# Reshaping a nanobody against an ArsR-type domain

The surface we are covering spans helices, strands and a loop, and mixes aromatic rings with charged and polar side chains. It belongs to an HTH arsR-type domain-containing protein from unclassified Candidatus Saccharibacteria.

Here is the target: MMNVRQVEKIVKGFANRRRIQILMIIENNPGITLYEIAQKAKIRFRNASEHTRKLAEAELIVKKYKAQTVEHRLTDRGRKALKFCRIIE

And here is the starting nanobody: QVQLQESGGGLVQPGGSLRLSCAASGSISSALETGWYRQPPGKQREWVATIFDDGSTDYADSVKGRFAISRDNAKNTVYLQMNDLKPEDTAVYYCNAIFRNGGSWGQGTQVTVSS

In silico complex, binder last:
Amino acid sequence: MMNVRQVEKIVKGFANRRRIQILMIIENNPGITLYEIAQKAKIRFRNASEHTRKLAEAELIVKKYKAQTVEHRLTDRGRKALKFCRIIE
Amino acid sequence: QVQLQESGGGLVQPGGSLRLSCAASGSISSALETGWYRQPPGKQREWVATIFDDGSTDYADSVKGRFAISRDNAKNTVYLQMNDLKPEDTAVYYCNAIFRNGGSWGQGTQVTVSS
Repeated sequence: MMNVRQVEKIVKGFANRRRIQILMIIENNPGITLYEIAQKAKIRFRNASEHTRKLAEAELIVKKYKAQTVEHRLTDRGRKALKFCRIIE
Repeated sequence: QVQLQESGGGLVQPGGSLRLSCAASGSISSALETGWYRQPPGKQREWVATIFDDGSTDYADSVKGRFAISRDNAKNTVYLQMNDLKPEDTAVYYCNAIFRNGGSWGQGTQVTVSS
């Protein structure tokens, strides 16, 4: 049975062109840092910080806390979100 | 590598206030952002507040209006003023700083809100 509240949370998490772009960047660069995400997406650091927090809240990425950095990786849900986007484009 | 040390945690009653400090061993002014996270008992670490190099701030919805993050570059310290504390604010609070070439985490300070 589909949990529509959970689906809404997931969809809202990636319903943004920058967040879809960031998901693709992370897909191609597992373990990428926040600074690198901002550089590759050509956006201000603050905007990358906000977008990655929203992606993590929607469980589309995980932030792996290391001693000296925070690394970003897709979850299974994040991979499925990108697959969905490619199907409907 | 900048080392971070949190302090100011403790036991407080609901409705009370605490101010957390995060002292850096070196210059915090070069950080792209500094912030606070918390880990409630049995839960994953969650974001609380961030202050960016330009002084702008951002907060998790659960703490907006109650918490205020600030930075004193001269003292290499970031603060989290926590007002109107609730039992759900109980957690270990961690500060972090993100630099161009990496980041640093503190070791955490316990905040317990309980009657």

Every structure and every effect on binding here comes from computation, not experiment. Numbering runs sequentially along each chain, without an antibody scheme. Each mutant carries replacements in the binder and is compared with the template, our best design so far.

## 1. Positions 98 and 103

Predicted affinity following isoleucine 98 to phenylalanine and glycine 103 to serine turns out far lower. In the template, these CDR3 residues lie against the target's Phe45 and form a backbone hydrogen bond with its Gln68, respectively. The mutant has no reliable pose, so crowding by the new ring is only a guess.

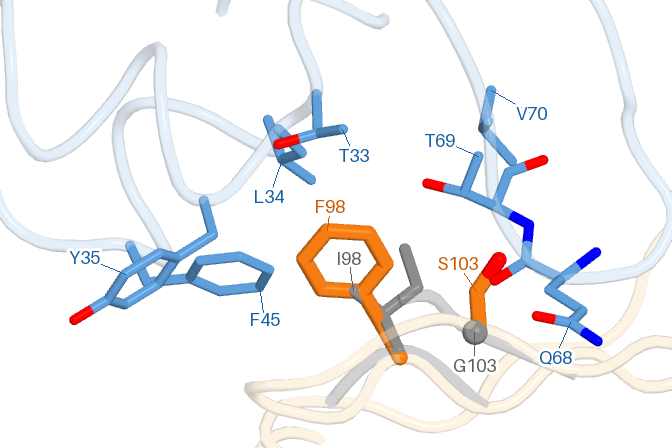
Isoleucine 98 to phenylalanine and glycine 103 to serine on the template's pose, near target Phe45 and Gln68, with old side chains gray, new ones orange and target residues blue. In every panel, a dashed line is a polar contact in that particular model; the text follows the consensus of the predictions, so the two can differ.

## 2. Positions 52 and 98

Take phenylalanine 52 to tyrosine and isoleucine 98 to threonine; the binder is now predicted to bind more readily. The CDR2 ring stays against the target's Arg46, gives up packing on Ser49 and, now carrying a hydroxyl, hydrogen-bonds to Arg53. The smaller Thr98 only grazes the target's Phe45, while binder Asp58 gains a salt bridge to Arg46. The new polar contacts may outweigh the lost packing. This becomes the template.

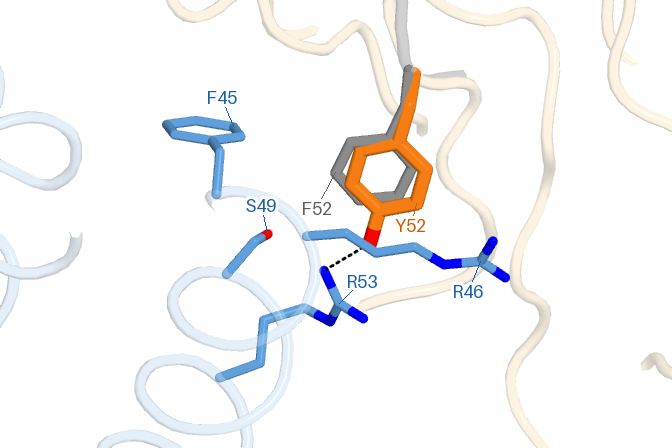
Phenylalanine 52 to tyrosine, with target Arg46, Ser49 and Arg53.

## 3. Positions 102 and 103

As far as predicted binding goes, glycine 102 to serine with glycine 103 to asparagine is beneficial. Both glycines only skim the target's loop in this template. Ser102 remains peripheral, but Asn103 restores the backbone hydrogen bond to target Gln68 and rests against Val70. That firmer hold plausibly offsets a cost: binder Asp58 loses target Arg46 and sits near the like-charged Glu50. We keep both replacements.

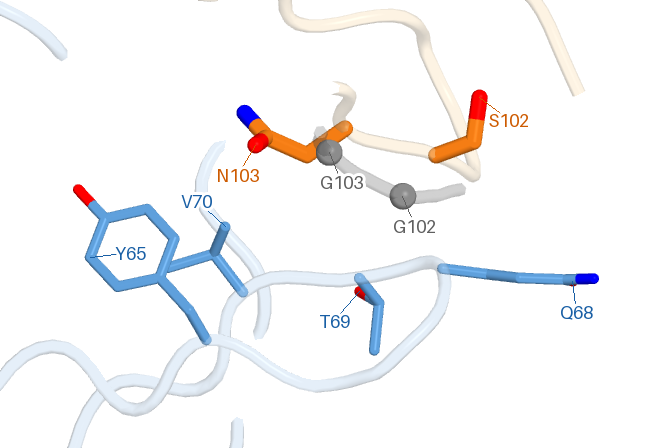
Glycine 102 to serine and glycine 103 to asparagine, with target Gln68, Thr69 and Val70.

## 4. Positions 32 and 54

Modelled affinity after leucine 32 to methionine and aspartate 54 to asparagine comes out much lower. Leu32, in CDR1, nestles against the target's Tyr35 and Phe45, while Asp54, in CDR2, has no steady partner. No dependable pose emerges, though flexible methionine may fit those rings less snugly.

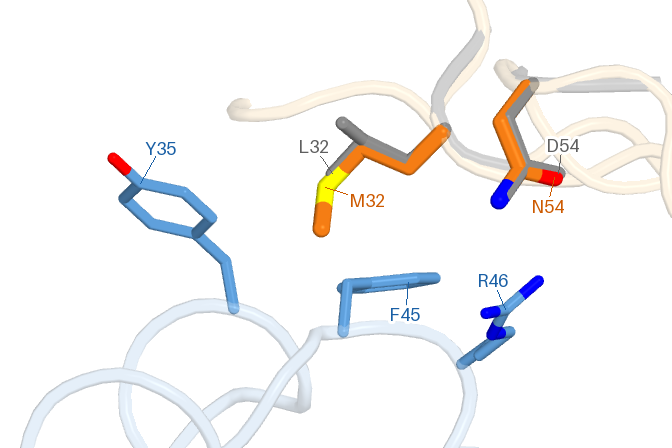
Leucine 32 to methionine and aspartate 54 to asparagine on the template's pose, with target Tyr35, Phe45 and Arg46.

## 5. Positions 54 and 100

Change aspartate 54 to glutamine and arginine 100 to isoleucine; the binder is expected to bind far less readily. Arg100, in CDR3, both leans on and hydrogen-bonds to the target's Tyr35, and isoleucine lacks its reach and polar tip. With the pose uncertain, we cannot separate that from losing the charge at 54.

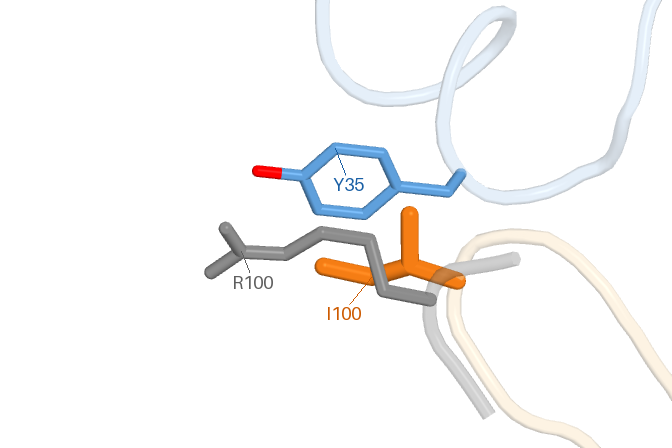
Arginine 100 to isoleucine on the template's pose, with target Tyr35.

## 6. Positions 100 and 102

For computed binding, arginine 100 to leucine with serine 102 to arginine is detrimental. Leu100 still touches the target's Tyr35, without the hydrogen bond. Arg102 now packs against and hydrogen-bonds to target Gln68, and binder Tyr52 bonds to target Ser49. These gains apparently do not make up for Arg100.

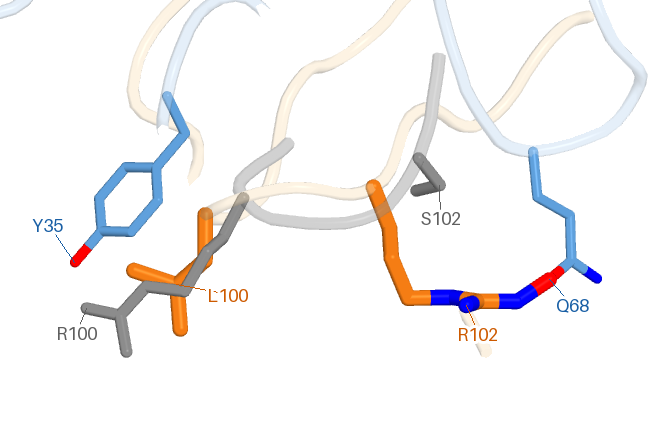
Arginine 100 to leucine and serine 102 to arginine, with target Tyr35 and Gln68.

## 7. Positions 100 and 103

Affinity following arginine 100 to aspartate and asparagine 103 to histidine is predicted to fall sharply. A short acid replaces the long cation on the target's Tyr35, and a ring replaces the amide beside its Val70. Either could be disruptive, and there is no trustworthy pose to inspect.

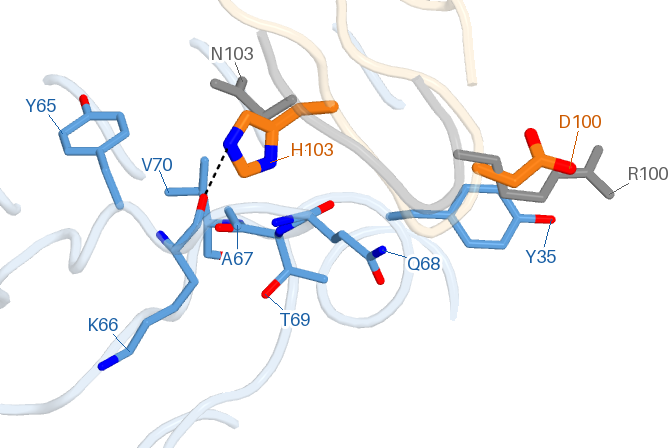
Arginine 100 to aspartate and asparagine 103 to histidine, with target Tyr35, Gln68 and Val70.

## 8. Positions 96 and 100

Try asparagine 96 to phenylalanine and arginine 100 to tryptophan; the modelled binder now binds less readily. Position 96, at the base of CDR3, loses its faint contact with target Tyr65. Trp100 lies against target Tyr35 without hydrogen-bonding. Binder Asp58 trades target Glu50 for a salt bridge to Arg46, and binder Asn103 bonds to the target's Val70 backbone. Even so, a large ring seems an incomplete substitute for arginine.

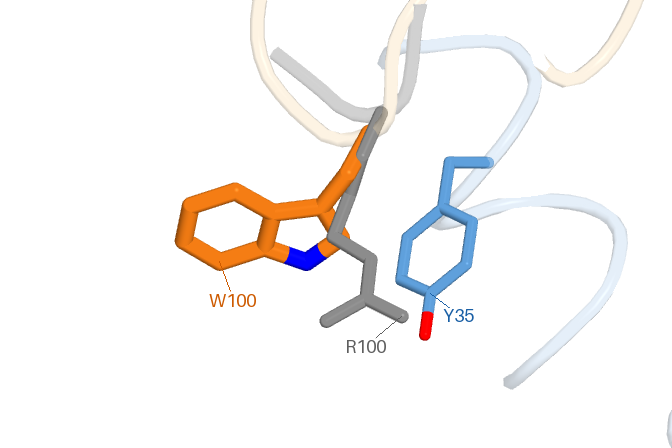
Arginine 100 to tryptophan, with target Tyr35.

## 9. Positions 32 and 103

Where predicted binding is concerned, leucine 32 to glycine with asparagine 103 to aspartate is strongly detrimental. Asp103 keeps the backbone bond to target Gln68, adds packing on Thr69 and hydrogen-bonds to the Val70 backbone. Gly32, however, loses the target's Tyr35 and hardly reaches Phe45. The missing hydrophobic side chain is the likelier cause.

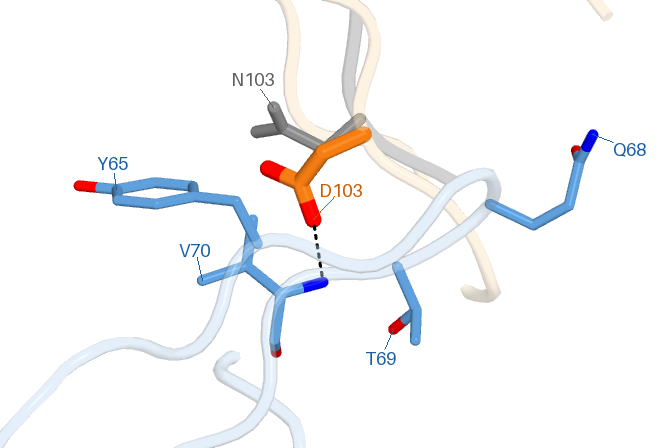
Asparagine 103 to aspartate, with target Gln68, Thr69 and Val70.

## 10. Positions 32 and 58

Computed affinity following leucine 32 to isoleucine and aspartate 58 to glutamate turns out far lower, with no settled pose. Both look conservative. But isoleucine branches closer to the backbone, perhaps fitting the target's aromatic pair poorly, and a longer acid in CDR2 might overshoot target Arg53, its salt-bridge partner, or approach Glu50.

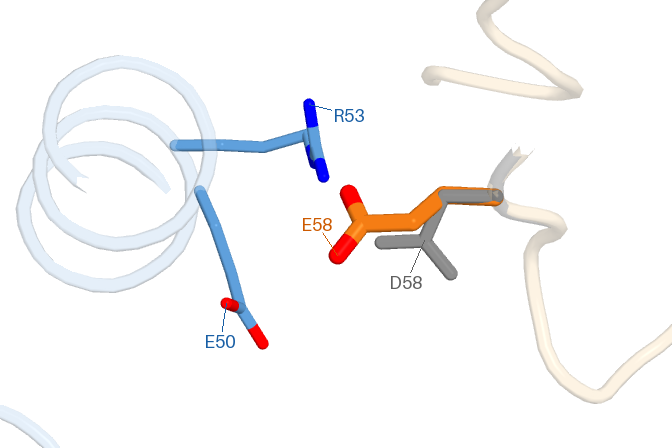
Aspartate 58 to glutamate on the template's pose, with target Glu50 and Arg53.

## 11. Positions 32 and 33

Switch leucine 32 to glycine and glutamate 33 to aspartate; the binder is predicted to bind much less readily. Both original residues touch the target's Phe45, and Glu33 also hydrogen-bonds to its Ser49. Trimming them together probably strips CDR1 of its hold, though the model cannot place this mutant reliably.

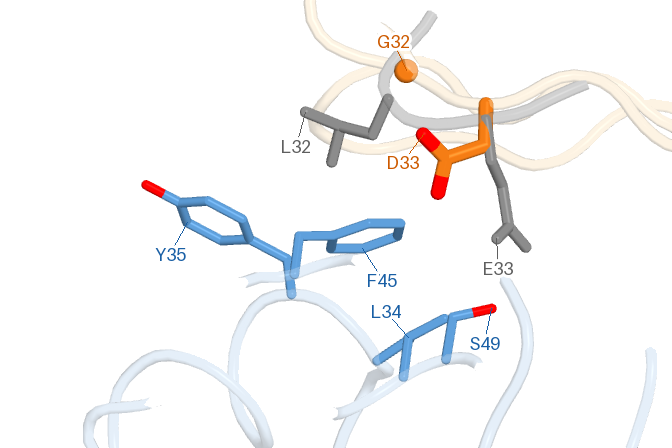
Leucine 32 to glycine and glutamate 33 to aspartate on the template's pose, with target Tyr35, Phe45 and Ser49.

## 12. Positions 32 and 54

In terms of expected binding, leucine 32 to tyrosine with aspartate 54 to proline is very detrimental. Tyrosine may be too bulky for leucine's place against the target's Tyr35 and Phe45, and proline could distort CDR2. Without a credible pose, both ideas remain conjecture.

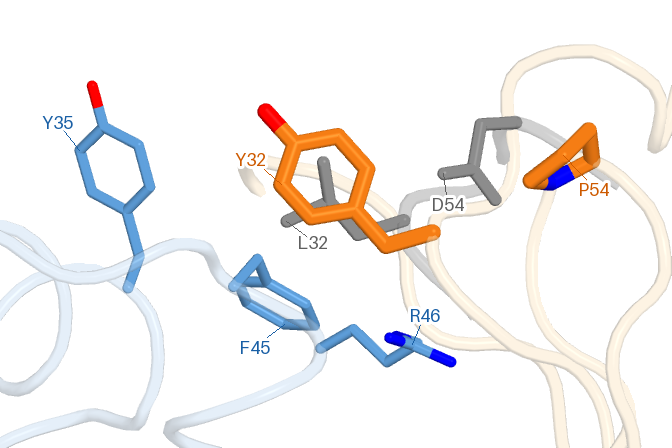
Leucine 32 to tyrosine and aspartate 54 to proline, with target Tyr35, Phe45 and Arg46.

## 13. Positions 56 and 101

Predicted affinity following serine 56 to tryptophan and asparagine 101 to threonine turns out higher. In CDR2, serine's hydrogen bond to the target's Arg46 gives way to packing by a broad ring, a natural partner for arginine's flat, charged end. Thr101, like the asparagine, only brushes the target's loop. Binder Tyr52 gains packing on target Phe45 and a hydrogen bond to Ser49.

The contacts suggest that the tryptophan matters more, but it is never tested alone. We carry both forward. In this template, binder Asp54 forms a salt bridge with target Arg46, and binder Arg100 holds target Tyr35 by packing only.

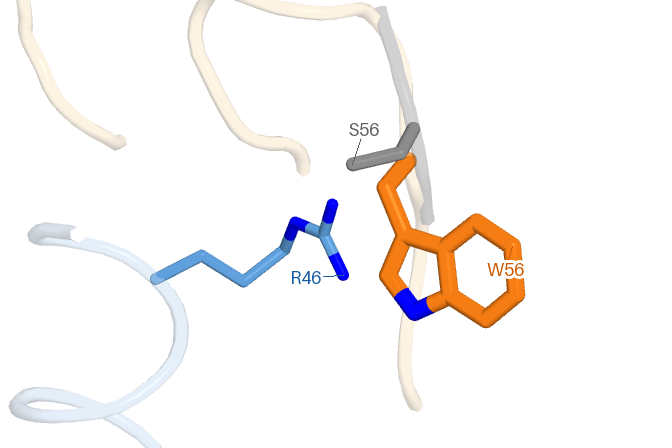
Serine 56 to tryptophan, with target Arg46.

## 14. Positions 54 and 103

Turn aspartate 54 to lysine and asparagine 103 to tyrosine; the binder is expected to bind far less readily. Lysine puts a positive charge where the salt bridge to target Arg46 was, and tyrosine may crowd the target's Thr69 and Val70. The pose is too uncertain to check either.

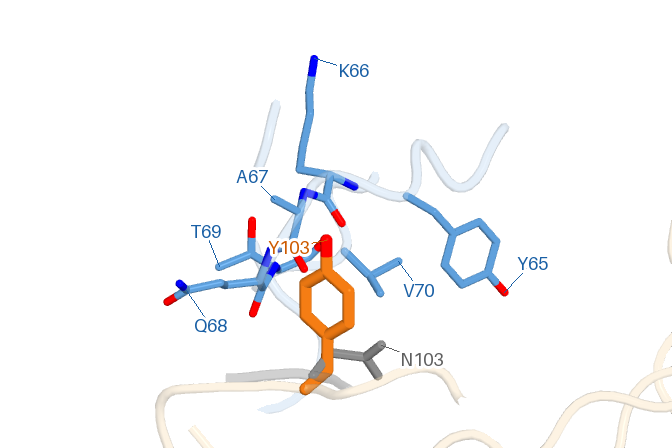
Asparagine 103 to tyrosine on the template's pose, with target Gln68, Thr69 and Val70.

## 15. Positions 52 and 103

As far as modelled binding goes, tyrosine 52 to phenylalanine with asparagine 103 to glutamate is strongly detrimental. Phe52 keeps the packing but loses the hydrogen bond to target Ser49. Glu103 finds a salt bridge to target Lys63, yet gives up Thr69 and the backbone bond to Gln68. The binder's Gln1 lets go of Gln68 too. One new charge pair apparently cannot repay those losses.

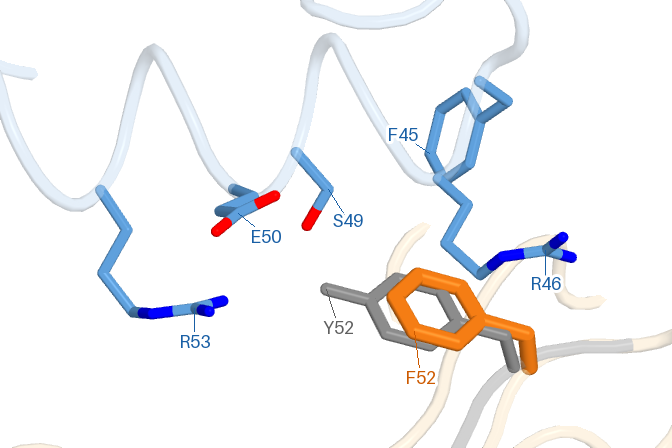
Tyrosine 52 to phenylalanine, with target Phe45, Arg46 and Ser49.

## 16. Positions 32 and 54

Affinity after leucine 32 to phenylalanine and aspartate 54 to tyrosine is computed to be much lower. A rigid ring takes leucine's place against the target's aromatic pair, and tyrosine cannot make the salt bridge to its Arg46. Either might explain the result, but no convincing pose appears.

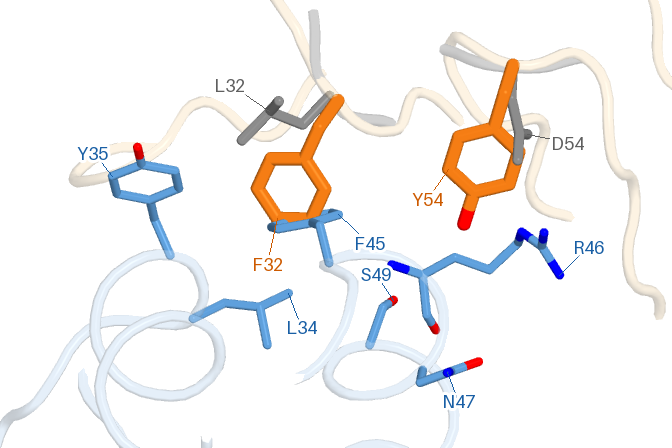
Leucine 32 to phenylalanine and aspartate 54 to tyrosine on the template's pose, with target Tyr35, Phe45 and Arg46.

## 17. Positions 58 and 101

Bring in aspartate 58 to glycine and threonine 101 to glutamate; the binder is now predicted to bind less readily. Gly58 escapes the target's Glu50 but forfeits the salt bridge to Arg53, which may be worth more than the repulsion costs. Glu101 stays marginal, and binder Gln1 loses its hydrogen bond to target Gln68.

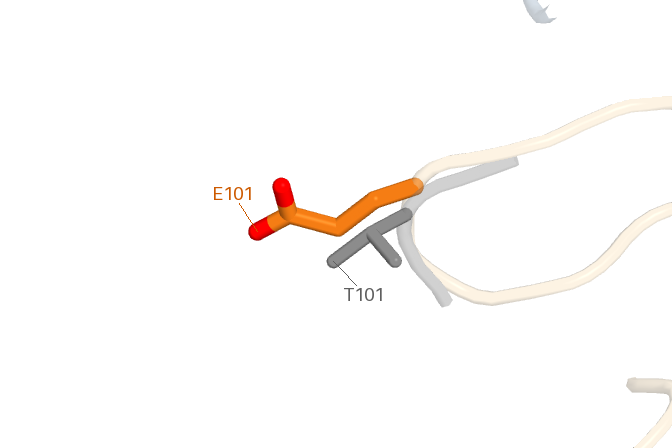
Threonine 101 to glutamate, with no target residue close enough to draw.

## 18. Positions 52 and 100

For predicted binding, tyrosine 52 to histidine with arginine 100 to lysine is highly detrimental. The smaller His52 retains the target's Arg46 but loses Phe45 and Ser49. Lys100 still lies against target Tyr35. Binder Tyr37 gains contact with target Tyr65, and binder Asp58 no longer sits near target Glu50. The visible losses point to position 52, without clearing the lysine.

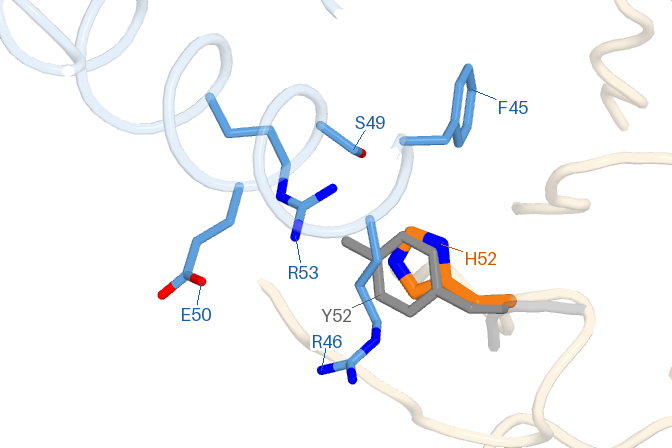
Tyrosine 52 to histidine, with target Phe45, Arg46 and Ser49.

## What this target asks for

The best design is mutant 13, with a confidently modelled interface and predicted binding far better than at the start. It has acquired Tyr52, Trp56, Thr98, Thr101, Ser102 and Asn103.

Its sequence is: QVQLQESGGGLVQPGGSLRLSCAASGSISSALETGWYRQPPGKQREWVATIYDDGWTDYADSVKGRFAISRDNAKNTVYLQMNDLKPEDTAVYYCNATFRTSNSWGQGTQVTVSS

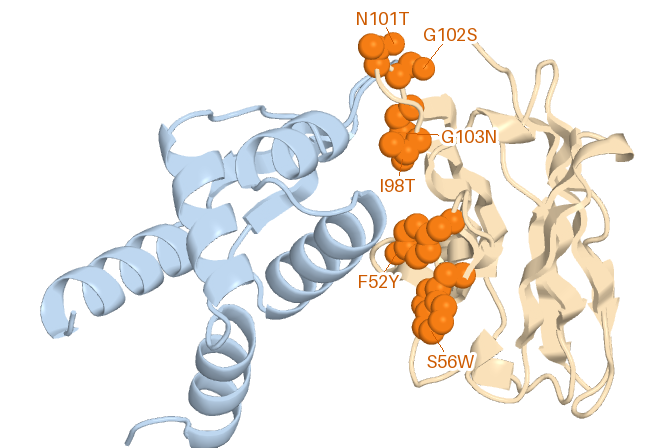
The final complex, with the target pale blue, the binder pale orange and side chains that differ from the start as orange spheres.

Replacements always come in pairs here, so single-position preferences are inferences. Against the target's Tyr35 and Phe45, the predictions favor the binder's medium-sized, hydrophobic Leu32 and long Arg100, supported by Glu33 and a small Thr98. Around the target's Arg46, Ser49 and Arg53, they favor aromatics and short acids in CDR2: Tyr52 with its hydroxyl, Trp56, Asp54 and Asp58. At the target's loop, they favor a compact Asn103 that keeps the backbone bond to Gln68. The binder's framework residues Gln1, Trp47 and Trp105 complete the interface, against target Gln68, Arg53 and Tyr65 respectively.

The predictions argue against reshaping Leu32, replacing Arg100, removing the CDR2 acids or putting bulky side chains at 103. Even replacements that look conservative deserve caution on this surface.